Editing a nanobody against a GIN domain-containing protein

The target, a GIN domain-containing protein from Flavobacteriaceae: MRSLNQEKDPEIYTNGDFKLHLVSERIRVTADNYSNFYLEGETGYLNLYIAAGDSRIEADKMRAGTVEIQHRGTNKLFVNPQEVLKGEIRSTGDVISINRPATVDIETFYTGRLYFQAP

The starting nanobody, numbered sequentially along its chain: QVQLQESGGGLVQAGGSLRLSCAASGTIFKYTYDGWYRQAPGKQREWVAGIYTSGFTNYADFVKGRFTISRDNAKNTVFLQMNSLKPEDTAVYYCNRMDLNRPSEESPWGKGTQVTVSS

All structures and outcomes here were computed, and none was checked by experiment.

Trial 1, Ser54Leu/Tyr59His/Leu100Phe, scored below the starting design, which remained the incumbent. In CDR2, Ser54 had hydrogen-bonded to the target's Glu83, while Tyr59 only grazed its Val23. In CDR3, Leu100 had rested on target Gly65, Thr66 and Glu83. The variant could not be placed reliably. Leucine's inability to replace the serine's bond, or crowding by phenylalanine, may have contributed.

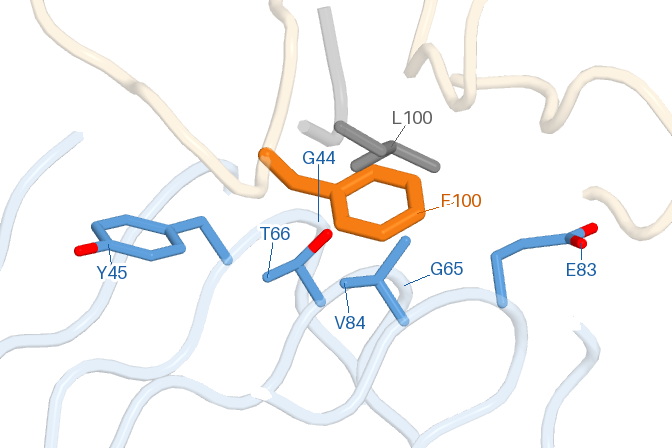
Leu100Phe overlaid on the earlier pose near target Gly65, Thr66 and Glu83, with the old side chain gray, the new one orange and target residues blue. Only one of the repeated predictions is pictured each time, with dashes for its possible hydrogen bonds; the description keeps to bonds found in a majority of the models.

Trial 2, Tyr33Phe/Ser54Lys/Glu106Pro, brought a predicted gain and became the incumbent. The binder shifted, and the CDR1 ring at 33 kept target Gly44 while trading Glu25 for Glu42. Lys54 only brushed target Glu83, and Pro106 in CDR3 lightly touched target Arg26. CDR3 gained contacts with Arg26 and Tyr45, although the binder's Tyr37 and Tyr52 lost their original hydrogen bonds. Adding a lysine and removing a glutamate plausibly suited this acidic surface, but no edit could be credited alone.

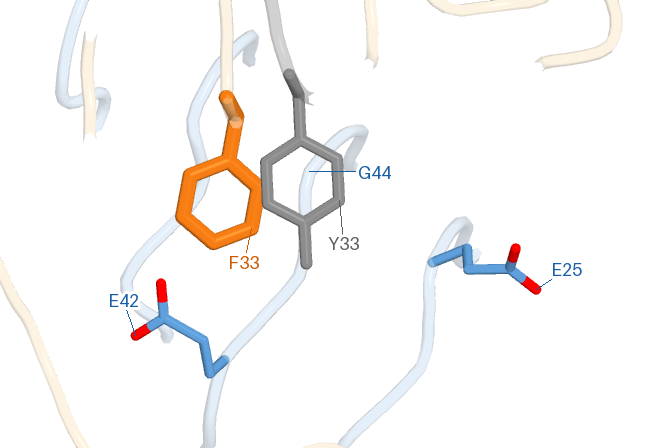
Tyr33Phe beside target Glu25, Glu42 and Gly44.

In trial 3, Tyr52Phe scored below the incumbent. This CDR2 tyrosine had been hydrogen-bonding to target Glu42 and lying against Gly65, Gln82 and Glu83. With phenylalanine, no dependable binding position emerged. Since only a hydroxyl was removed, that group probably helped anchor the loop.

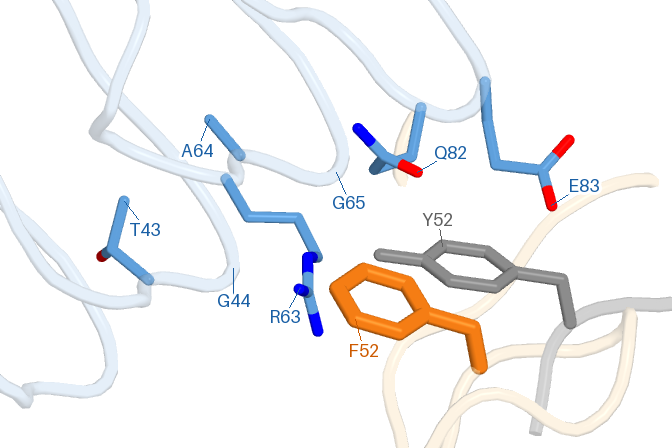
Tyr52Phe among target Thr43, Gly65, Gln82 and Glu83.

Trial 4, Asn101Tyr/Glu105Asp in CDR3, scored above the incumbent and replaced it. Asn101 had scarcely reached target Val84 and Lys86. Tyr101 made a backbone hydrogen bond to Lys86, leaned on target Thr103 and hydrogen-bonded to target Asp105. The binder's own residue 105 lost its backbone bond to target Arg26. The pose moved again, restoring the bond from framework Tyr37 to target Glu25 but bringing framework Glu46 near the like-charged target Glu7. Tyrosine's longer reach seemed the likelier benefit, though the edits were not separated.

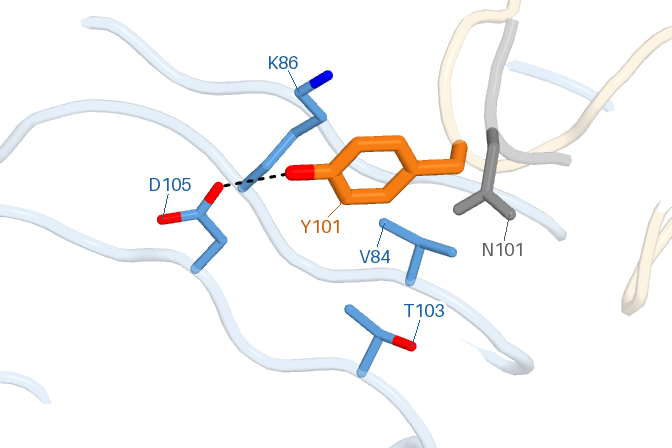
Asn101Tyr near target Val84, Lys86, Thr103 and Asp105.

A predicted loss came with Tyr31Lys in trial 5. The CDR1 tyrosine had covered target Glu83 and Ala102, which lysine hardly touched. A salt bridge that the incumbent's Lys54 had formed with Glu83 also disappeared. A broad ring apparently served this spot better than a flexible positive chain, even beside an acid.

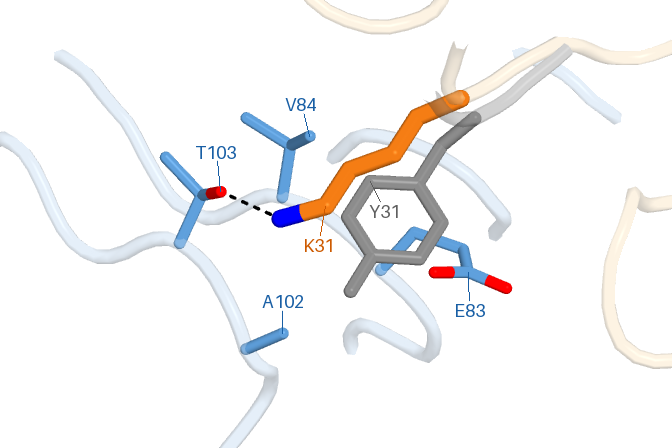
Tyr31Lys next to target Glu83 and Ala102.

Trial 6, Phe29Tyr/Met98Ile, scored far below the incumbent. Phe29 in CDR1 had made no lasting contact, whereas Met98 in CDR3 had nestled against target Glu25, Arg26 and Tyr45. The variant's placement was uncertain. Suspicion fell on position 98 because it lay in the interface, but an indirect effect from 29 remained possible.

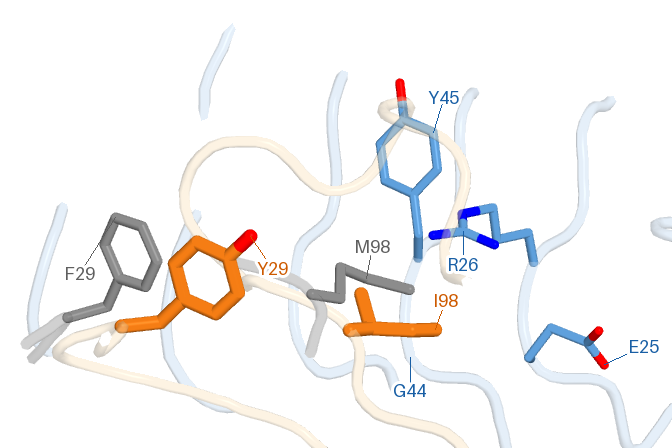
The Phe29Tyr/Met98Ile variant around target Glu25, Arg26 and Tyr45.

For Asn58Lys/Pro103Asn/Ser104Gln, trial 7, the predicted loss was large. Asn58 in CDR2 had touched target Glu42. In CDR3, Pro103 had sat on target Tyr45 and Thr66 with its backbone bonded to Arg26, and Ser104 had hydrogen-bonded to Tyr45. No convincing complex was modelled. Losing proline's rigidity may have loosened the loop, although all three edits altered contact residues.

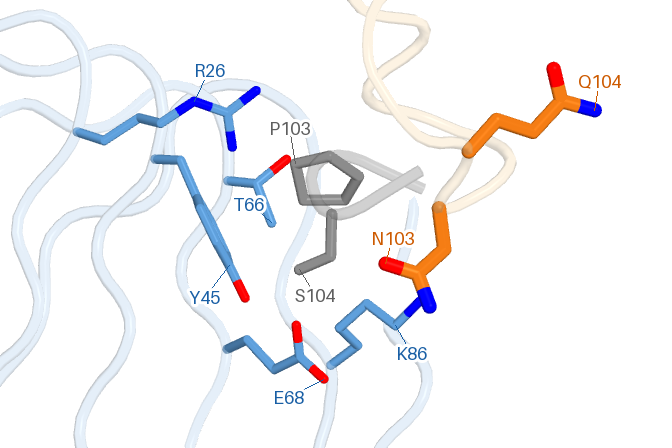
Pro103Asn and Ser104Gln overlaid on the earlier pose near target Arg26, Tyr45 and Thr66.

Trial 8 made Met98Ile alone and scored far below the incumbent, again without a trustworthy pose. This edit was therefore enough to cause a loss of the size seen in trial 6. Isoleucine is shorter than methionine and branches near the backbone, so it probably fitted poorly among target Glu25, Arg26 and Tyr45, despite being hydrophobic too.

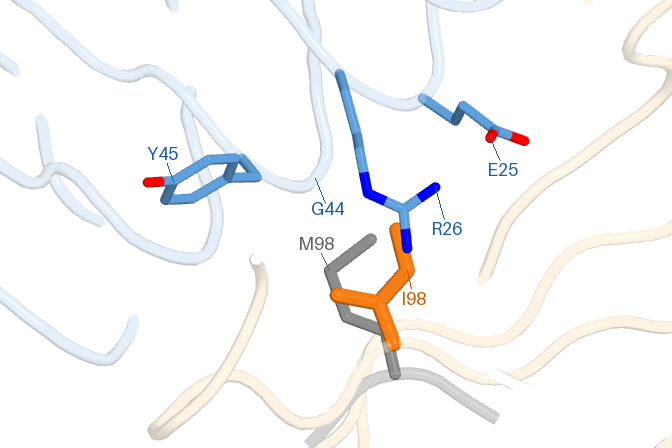
Met98Ile beside target Glu25, Arg26, Gly44 and Tyr45.

Trial 9, Tyr52Arg/Leu100Gln/Tyr101His, produced a large predicted loss. In the incumbent, Tyr52 hydrogen-bonded to the backbone of target Thr43 and Gly65, Leu100 lay against Gly65 and Glu83, and Tyr101 reached target Asp105. The variant found no well-defined position. Its polar replacements could all form hydrogen bonds, but presumably lacked the shapes these sites needed.

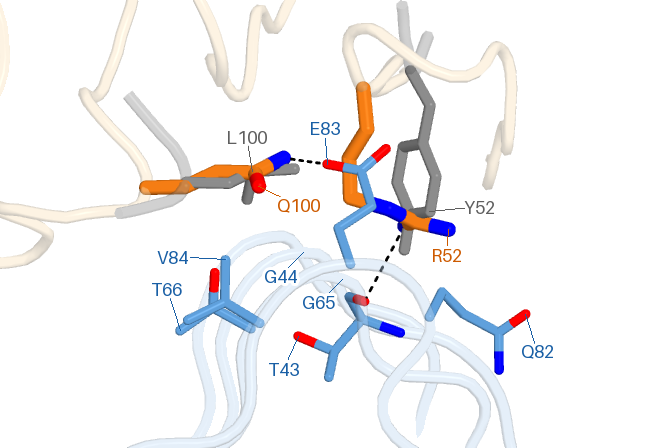
Tyr52Arg and Leu100Gln near target Thr43, Gly65, Thr66 and Glu83.

Tyr52Phe/Pro103Leu/Ser104Gly scored far below the incumbent in trial 10. It removed the hydroxyl that bonded to the target's backbone, the proline ring on target Tyr45 and the serine that bonded to that same residue. Where the variant would sit was unclear. The result agreed with trial 3, and a more flexible CDR3 may have added to the cost.

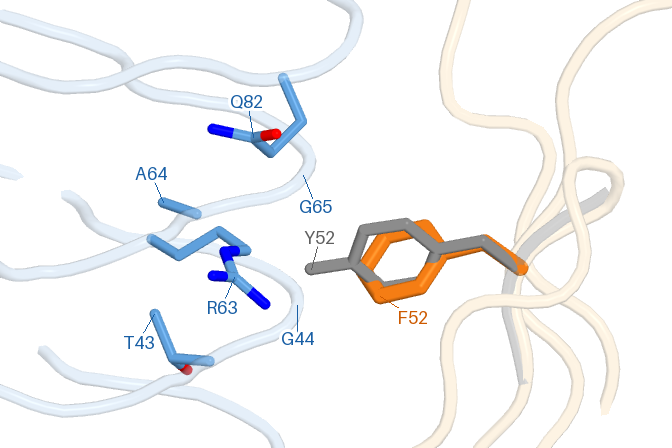
Tyr52Phe overlaid on the earlier pose near target Thr43, Gly65 and Gln82.

Trial 11, Tyr31Gly/Phe33Tyr/Tyr101Phe, gave a predicted loss. In a shifted pose, Gly31 left target Glu83 and Ala102 uncovered, and Tyr33 only skimmed target Glu25. Phe101 lost the bonds to target Lys86 and Asp105, keeping just a faint touch on Thr103. This fitted a role for the ring at 31 and the hydroxyl at 101 without isolating either.

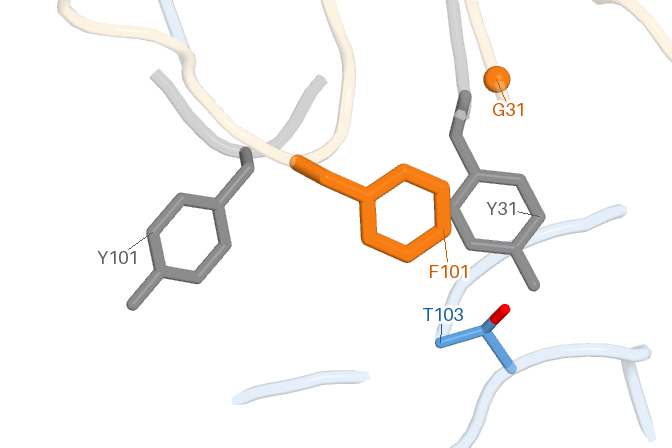
Tyr101Phe and Tyr31Gly with target Thr103, the old binder overlaid on the new pose.

In trial 12, Tyr31Arg/Met98Ile fell far below the incumbent. The binder moved, and Arg31 formed a salt bridge with target Glu83 and a hydrogen bond to target Thr103. Ile98 touched target Glu25, Arg26 and Gly44 but missed Tyr45. The attractive new polar contacts did not rescue a design carrying isoleucine at 98.

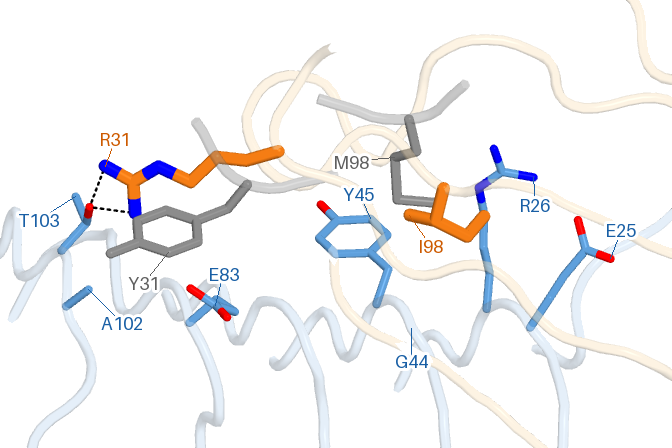
Tyr31Arg and Met98Ile with target Arg26, Tyr45, Glu83 and Thr103.

A large predicted loss followed Tyr52Gln/Leu100Ile in trial 13. Tyr52 had combined bonds to the target's backbone with ring contact on Gly65 and Gln82, while Leu100 had bonded through its own backbone to target Thr66. The modelling settled on no reliable arrangement. Glutamine lacks the ring and isoleucine moves the branch toward the backbone, so either could have spoiled the fit.

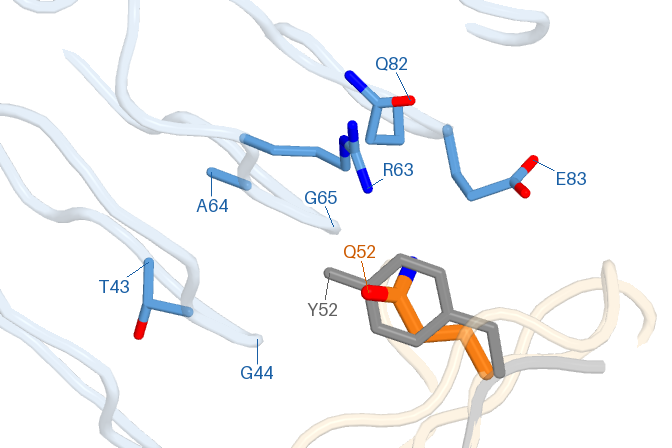
Tyr52Gln overlaid on the earlier pose near target Thr43, Gly65 and Gln82.

Trial 14, Asn58Leu, yielded a predicted gain and became the incumbent. Asparagine had contacted only target Glu42, whereas leucine spanned Val23, Glu42 and Thr43. A nonpolar side chain probably suited the patch formed by the valine and the carbon portions of its polar neighbors. The binder's Glu46 also no longer lay close to target Glu7, though several lower-scoring variants had shed that pairing too.

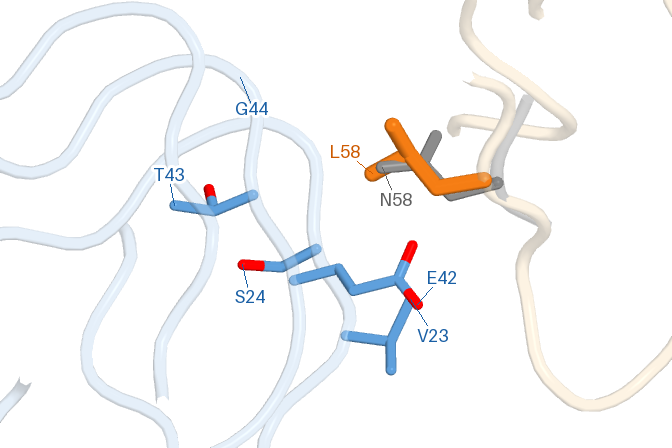
Asn58Leu against target Val23, Glu42 and Thr43.

Trial 15, Tyr31Arg/Phe33Tyr, scored far below the new incumbent. Arg31 made only glancing contact with target Glu83, Ala102 and Thr103, and Tyr33 kept target Glu25 but lost Gly44. As the pose shifted, the binder's Met98 came away from target Arg26 and Tyr45. The CDR1 edits thus appeared to disturb CDR3 packing as well.

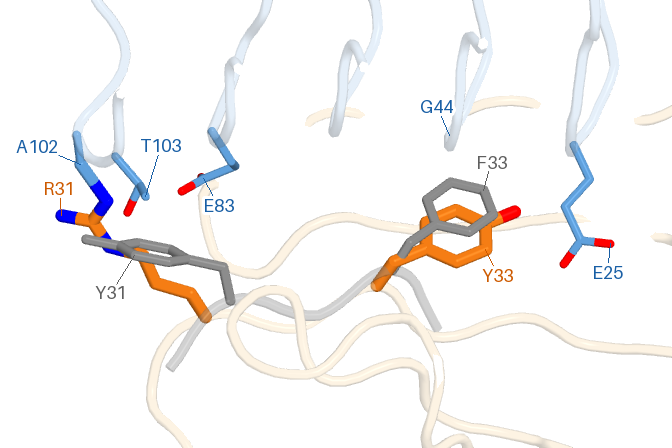
Tyr31Arg and Phe33Tyr near target Glu25, Gly44, Glu83 and Ala102.

Trial 16 applied Met98Ile to the Leu58 incumbent, and the predicted loss was again large. Methionine had pressed against target Arg26 and Tyr45, while isoleucine merely brushed Glu25 and Arg26. Extra contact between the binder's Leu100 and target Thr66 did not compensate. As in trial 12, isoleucine seemed unable to reach Tyr45.

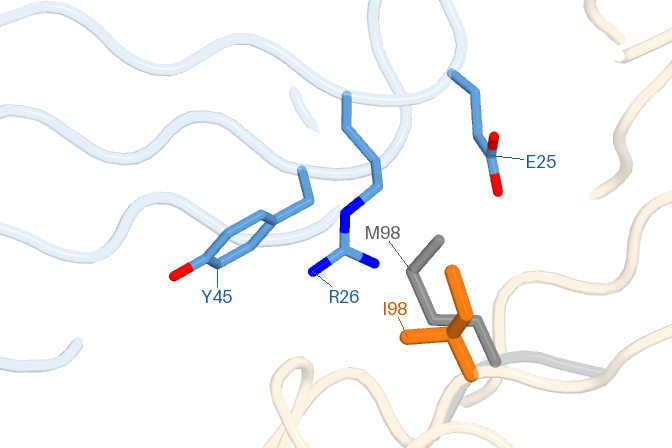
Met98Ile near target Glu25, Arg26 and Tyr45.

The best design came from trial 14 and carried Tyr33Phe/Ser54Lys/Asn58Leu/Asn101Tyr/Glu105Asp/Glu106Pro. It scored far above the start, with moderate confidence in its predicted interface.

Its sequence: QVQLQESGGGLVQAGGSLRLSCAASGTIFKYTFDGWYRQAPGKQREWVAGIYTKGFTLYADFVKGRFTISRDNAKNTVFLQMNSLKPEDTAVYYCNRMDLYRPSDPSPWGKGTQVTVSS

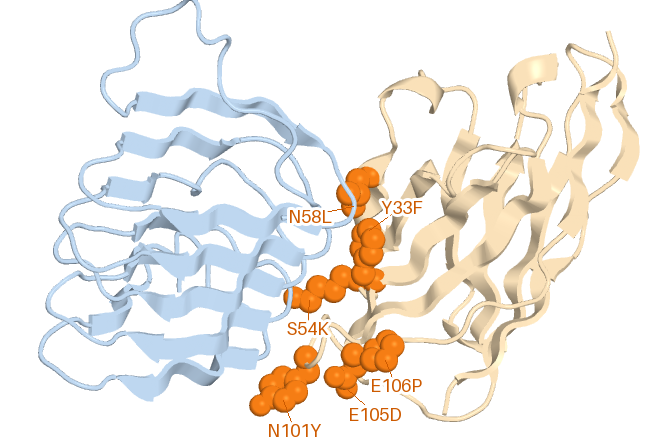
The whole final complex, with the target pale blue, the binder pale orange and side chains that differ from the start as orange spheres.

Against this target, the predictions favored close-fitting rings and nonpolar chains, secured by a few hydrogen bonds. Single edits gave the clearest support to four binder positions: an aromatic ring at 31 over target Glu83 and Ala102, tyrosine at 52 with its hydroxyl toward the target's backbone at Thr43 and Gly65, leucine at 58 beside target Val23, and long, unbranched methionine at 98 against target Arg26 and Tyr45. Combined edits gave weaker support to the binder's Phe33, Lys54, Leu100, Tyr101 and Pro103. Framework Tyr37 and Trp47, never edited, completed the interface around target Val23 to Glu25.

The predictions disfavored isoleucine at 98, removing the hydroxyl at 52, and trading the ring at 31 for a positive charge, however inviting the target's acidic surface looked.